The binder covered a mostly hydrophobic patch on the hydrogenase maturation protease from Chloroflexota, where leucines from two helices lay together, bordered by glutamates and other polar side chains. All structures and effects described here were computed from a model of the interface, and none was measured.

Target sequence: MKMLILALGNPLRGDDGIGSAVLERLRETAVFPPTTTLIDGGTPGLETALTLQGYDQVIVIDAANIGGKPGDWKRFSLSDASLIQDANMNGTLHDAGFAEAVALAEALSILPPEIIIYGIQPEAIDWDLKLSPAVKNAIPAICQQIKTELSLVER

Starting minibinder: RDPLLDFDFEKLIENGNFDGFVDRVRKLLSDPDLSPDERRELRRKLLKALREYRFYLFFRRRRQ

Here is the predicted structure of the unmutated complex.
Amino acid sequence: MKMLILALGNPLRGDDGIGSAVLERLRETAVFPPTTTLIDGGTPGLETALTLQGYDQVIVIDAANIGGKPGDWKRFSLSDASLIQDANMNGTLHDAGFAEAVALAEALSILPPEIIIYGIQPEAIDWDLKLSPAVKNAIPAICQQIKTELSLVER
Amino acid sequence: RDPLLDFDFEKLIENGNFDGFVDRVRKLLSDPDLSPDERRELRRKLLKALREYRFYLFFRRRRQ
């Protein structure tokens, strides 16, 4: 089974850096089999369709407007498109970029069969290198859920 | 006829205009005159072109 863990978002924009931060914590605290790839994908675009190609499962980690308090997070499948629509905010990383990449991948028959999204509610997406405290405090629980789901060996 | 002959990938890459790109890919692949083998080959060619564009995108790095 080929697995991708894909972080999305711009780490220069406050809580938009949550995907990168979770990915880095996973690198520091887990051992990954050779069939698992970790990619910091930045701001998604049409080329993200190629990034998705060839994996059996993809876990996406991104800031999302899920209607919760800052630092709240949800795990949902791509088939839960209604949750993705609710995550539309200010043209930031829950915007058409990833959705458009998915649509392209589907049209080209390269979309992975299973895509799971960990969406974290931001407090602030601004020009700041720091995560808000509420969002930063969510990182350990998110990492633990991912490690458990993937049966990763602790480092 | 070869549907890719009407799809100018080089011009698209040079202009950087991808508005409606997904819709155009869908339209090409939904042509009812394509056989299953022709559709598969067209998809393969579209993927090959997209991979070549990926490199140009990296070199043209947008400043934010």

From the binder's second helix, F18, F21, V22 and V25 lay across target L46, E100, A103, L104 and L108. From its third, R43, L46, L47, L50, R51 and R54 covered target L50, L104, L108 and I110, with the arginines hydrogen-bonding to target S109, Q53 and T51. Both chains had an L46 and an L50, so watch which is meant. Each mutant was made from the best design so far, the baseline.

The predicted affinity of the F21W, R43N, L50I, R51S mutant trailed the baseline's by a wide margin, and it could not be placed reliably on the target. Binder F21 and L50 had both rested on target L104, while the arginines had bonded to target S109 and Q53. Reshaping the core while shortening those polar side chains may have cost both packing and hydrogen bonds.

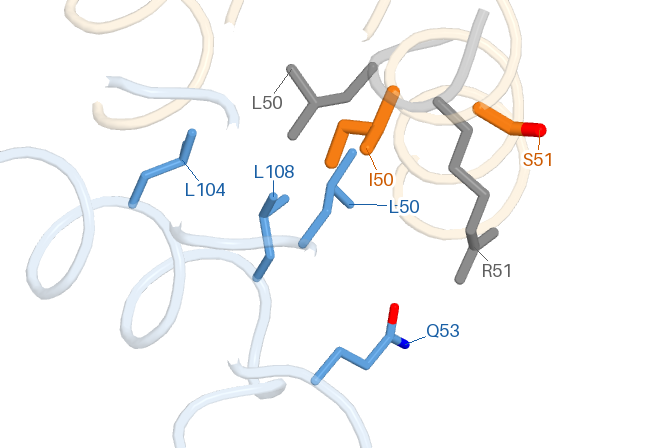
L50I and R51S laid onto the earlier pose, with old side chains gray, new ones orange, and target L50, Q53, L104 and L108 blue. Dashes in these pictures mark polar contacts in a single prediction; the description keeps to bonds found in a majority of the models.

With V22I, V25I and R39V in place, predicted binding fell. Binder I22 kept valine's partners, but I25 only grazed target L104 and L108, where V25 had packed. Position 39 stayed off the interface. A poorer fit at 25 may have outweighed gains that included a salt bridge from binder R61 to target E47.

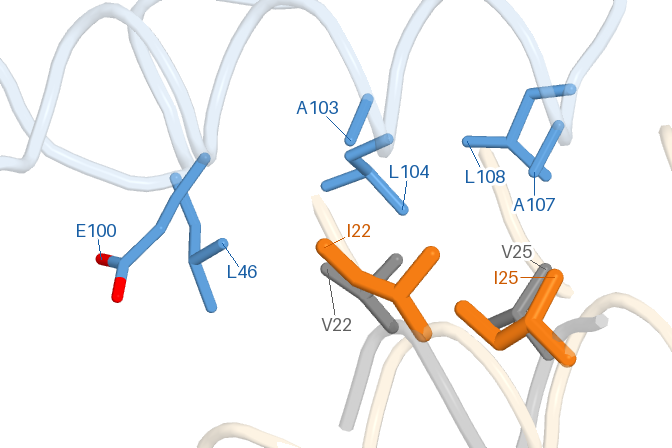
V22I and V25I beside target E100, A103, L104, A107 and L108.

Adding V22F, V25M and L57K was expected to make binding much weaker. No dependable pose emerged. Both valines had sat against target L104, where larger side chains may not have fitted, whereas binder L57 had only brushed target E47.

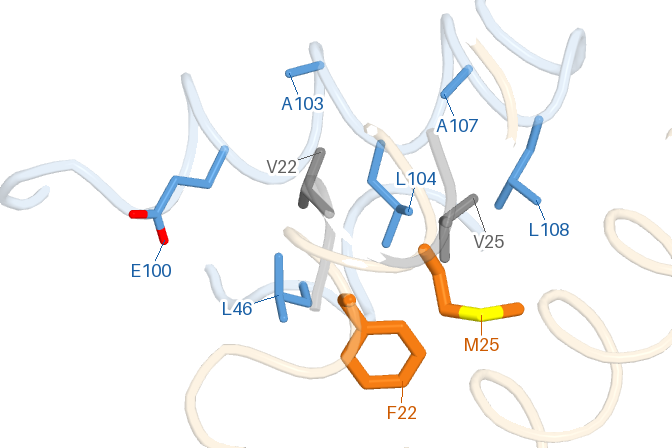
V22F and V25M with target E100, A103, L104 and L108.

For F18H, V22I and A49M, the affinity prediction went up, and this mutant became the baseline. Binder H18 kept phenylalanine's contact with target L46 and added packing and a hydrogen bond to target E100, plausibly because a polar ring suits the border between a leucine and a carboxylate. Binder I22 now reached target L46, which F21 left, while binder V25 gained target A107 and L29 gained L108. M49 made no lasting contact. V22I had also appeared in a losing mutant, so histidine was the likelier contributor, though it was never isolated.

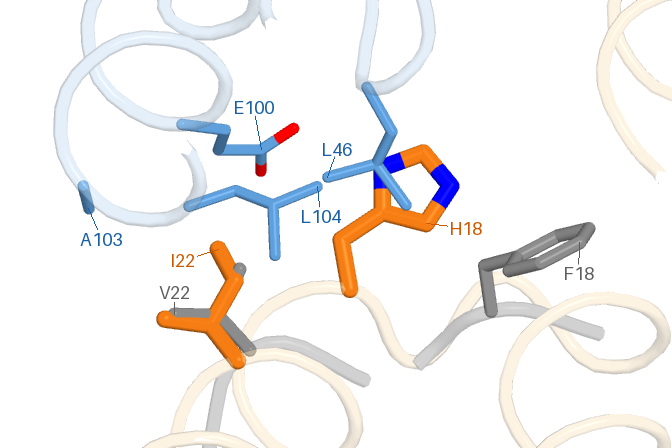
V22I and F18H with target L46, E100, A103 and L104.

Given R1L, D31Q, D33G and L47I, the binder was predicted to bind better, and all four were carried forward. Only position 47 touched the target, trading target I110 for L108, and binder F21 regained target L46. Isoleucine's branching may have suited L108, although the three loop substitutions could have helped indirectly.

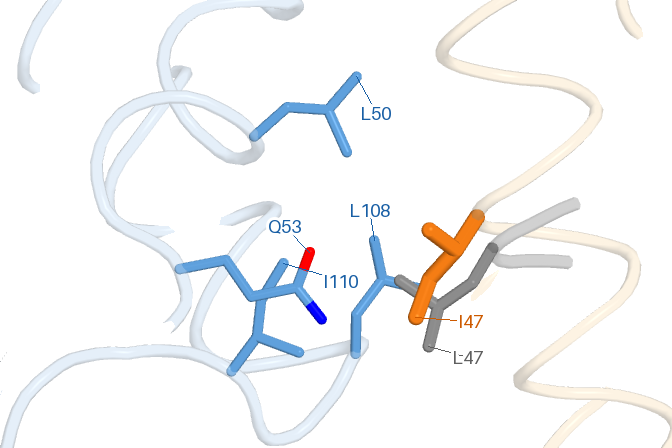
L47I near target L50, Q53, L108 and I110.

In the I13L, R43T, L50Q, R54Y mutant, modelled recognition of the target was far poorer, with no trustworthy pose. Binder L50 had nestled against target L50 and L104, a greasy setting that probably disfavored glutamine. Binder R43 had bonded to the backbone of target L108, R54 had leaned on target E47, and I13 had been marginal.

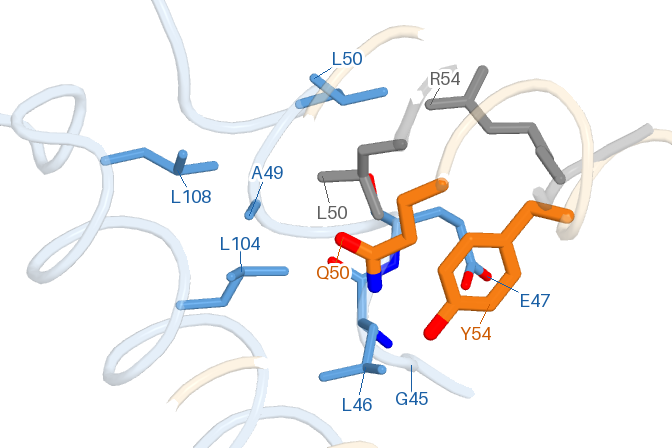
L50Q and R54Y laid onto the earlier pose near target E47, L50 and L104.

The computed affinity conferred by L50R and R51Y lagged far behind the baseline's, and the binder's placement became uncertain. Both original residues had packed against target L50. Pushing a charged arginine among leucines was a likely problem, though the tyrosine may have added to it.

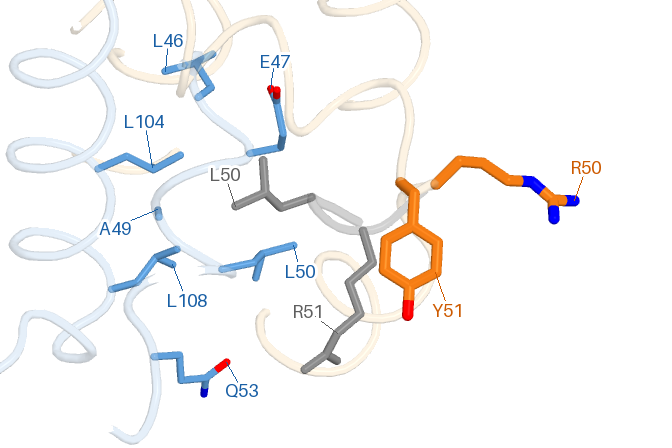
L50R and R51Y laid onto the earlier pose near target L50, Q53 and L104.

With H18W, L46I and L50F in place, predicted binding dropped sharply. Binder W18 still touched target L46 but lost histidine's packing and hydrogen bond with E100. Binder I46 stayed on target L108, and F50 added target L46 and E47 to its partners. The broader contact apparently did not make up for the lost bond, or the larger ring itself crowded the site.

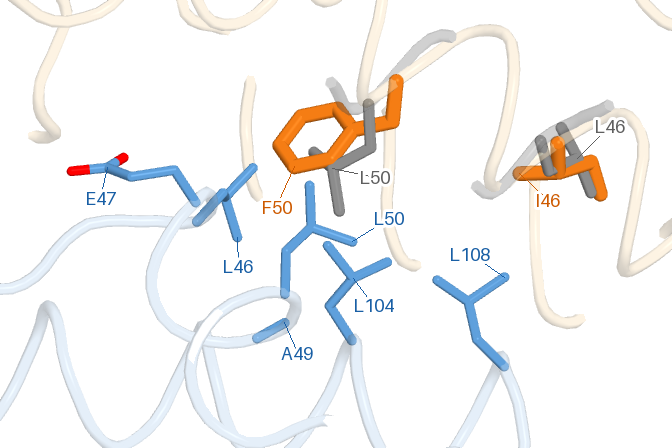
Binder L50F and L46I against target L46, E47, L50, L104 and L108.

Adding V25K, R26H, L46Y and I47A was predicted to weaken binding greatly, and left no reliable pose. Binder V25, L46 and I47 had surrounded target L108, while R26 had only skimmed target A103 and A107. A charge, a bulky ring and a truncation together probably spoiled that hydrophobic socket.

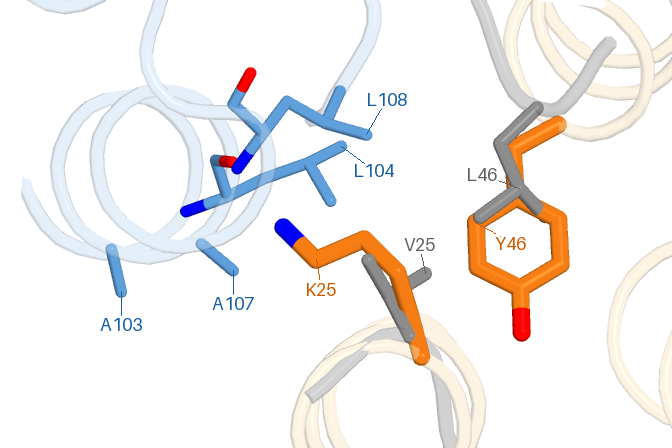
Binder V25K and L46Y laid onto the earlier pose near target A103, L104, A107 and L108.

For H18W, I22Y and L29F, the affinity prediction went steeply down. The model found no convincing arrangement. Binder H18 and I22 had shared target L46 and E100, and L29 had met target L108, so larger aromatics may have overfilled the face of the second helix.

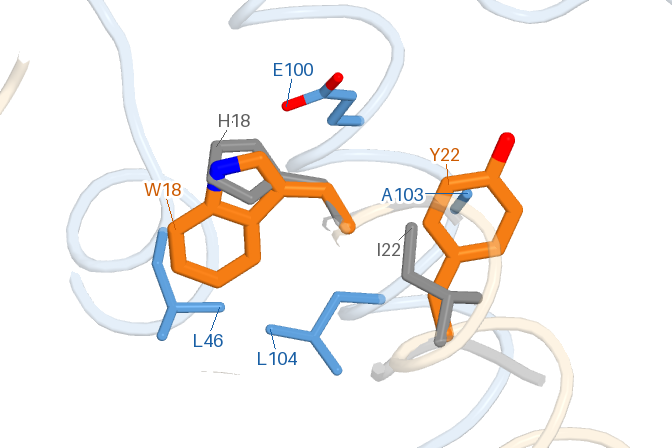
I22Y and H18W with target L46, E100, A103 and L104.

Given F21L, I22V, L46N and L50I, the binder was expected to bind far worse, and its pose was unresolved. Binder F21, I22 and L50 had all converged on target L104, so even conservative changes may have added up to loose packing. N46 also put a polar amide where leucine had met target L108.

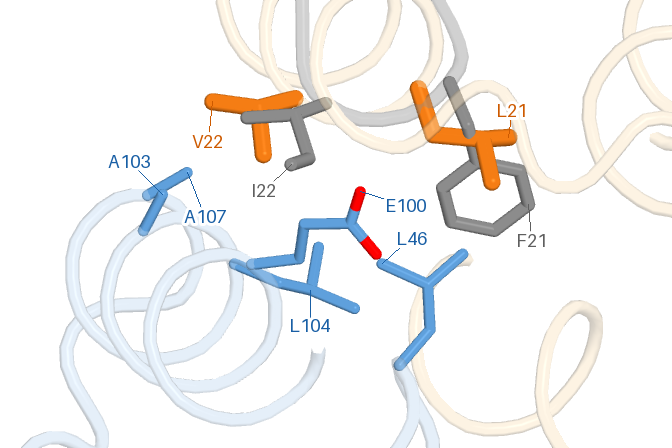
I22V and F21L laid onto the earlier pose near target L46, E100 and L104.

In the L4E, L29P mutant, predicted recognition was much poorer. Position 4 made no stable contact before or after, but P29 lost leucine's hold on target L108. Binder I47 also left that leucine, and F21 left target L46. Proline lacks the backbone NH that a helix uses, so a distorted second helix could explain the wider losses.

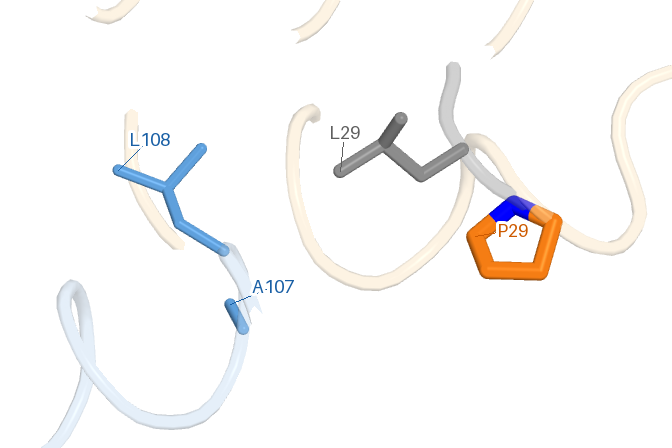
L29P beside target A107 and L108.

The predicted affinity conferred by F7A and G16Q exceeded the baseline's, and both were kept. Neither position 7, in the first helix, nor 16, in the following loop, engaged the target before or after. The contacts did not explain the gain.

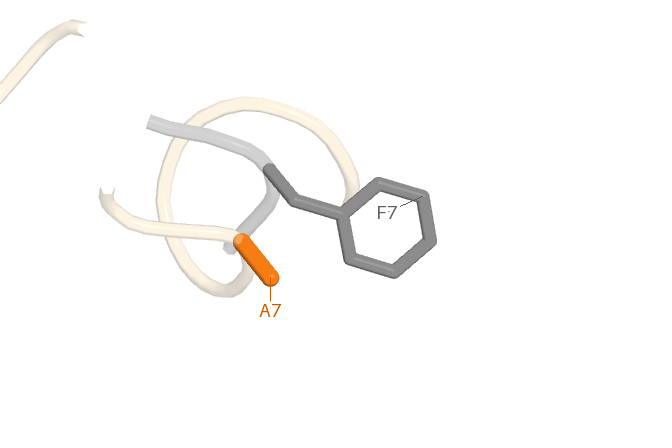
F7A, with no target residue close enough to draw.

With D19Y, F21K, L29F and R62H in place, computed binding fell heavily and no credible pose remained. Removing binder D19's charge from beside target E100 might have seemed helpful, but lysine replaced a ring that had covered target L46 and L104. That, or extra bulk at 29 against target L108, probably swamped any benefit. Binder R62 had hardly reached target T43.

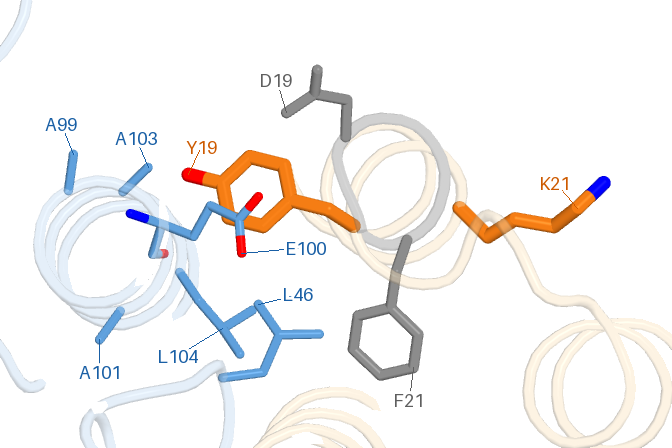
D19Y and F21K laid onto the earlier pose near target L46, E100 and L104.

Adding P3E and L42I was expected to make binding far weaker. Neither site, in the opening loop and third helix respectively, held the target in either form. Binder I47 lost target L108 while L57 gained target E47, hinting at a shift of the third helix, but this hardly accounted for so large a drop.

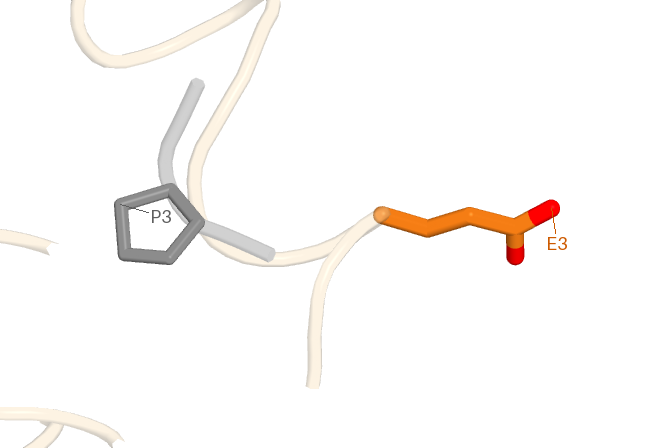
P3E, with the old binder laid onto the new pose and no target residue near enough to draw.

For N17R and D37A, predicted affinity was down substantially. Neither loop position 17 nor third-helix position 37 had a steady target partner, before or after. Binder D19 was no longer close to target E100, which should if anything have eased repulsion, so the contacts left this loss unexplained.

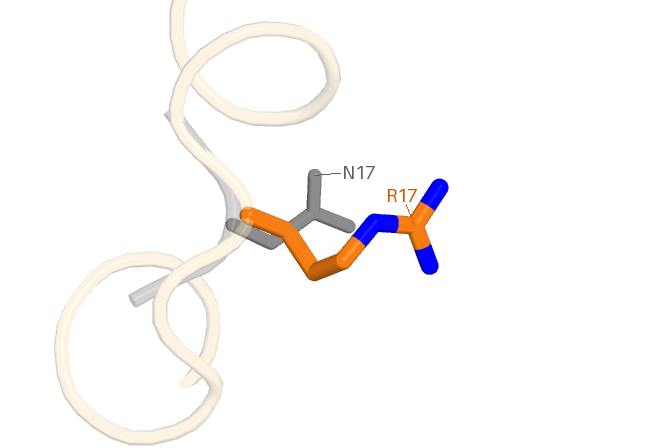
N17R, with no target residue within drawing range.

The best design was the baseline reached with F7A and G16Q, which also carried R1L, F18H, V22I, D31Q, D33G, L47I and A49M. It was predicted to bind far better than the starting minibinder, with a confidently modelled interface.

Final sequence: LDPLLDADFEKLIENQNHDGFIDRVRKLLSQPGLSPDERRELRRKLIKMLREYRFYLFFRRRRQ

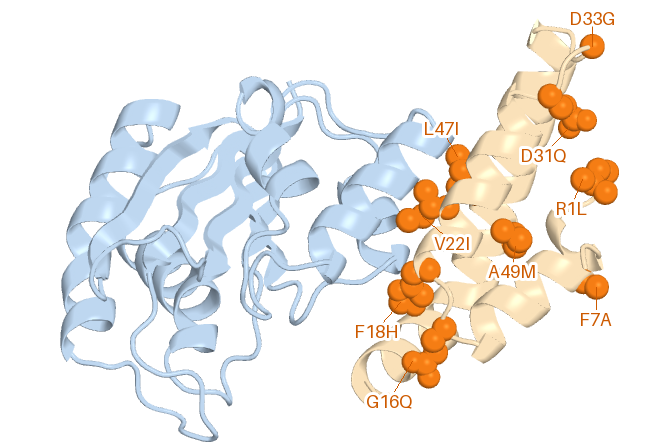
The whole final complex, with the target pale blue, the binder pale orange and side chains that differ from the start as orange spheres.

Overall, the predictions favored a closely fitted hydrophobic face over the target's leucines. Binder F21, I22 and L50 gathered on target L104, while the aliphatic V25, L29, L46 and I47 enclosed target L108. At the rim they favored side chains able both to pack and to hydrogen-bond: histidine at binder 18 for target E100, and arginines at 43, 51 and 54 beside target S109, Q53 and T51, respectively. They disfavored mutants that put charges, polar amides or larger rings into the core, or proline into the second helix, and even conservative or distant changes were not reliably safe. Because the substitutions came in groups, the case for this overall pattern was stronger than for any single residue.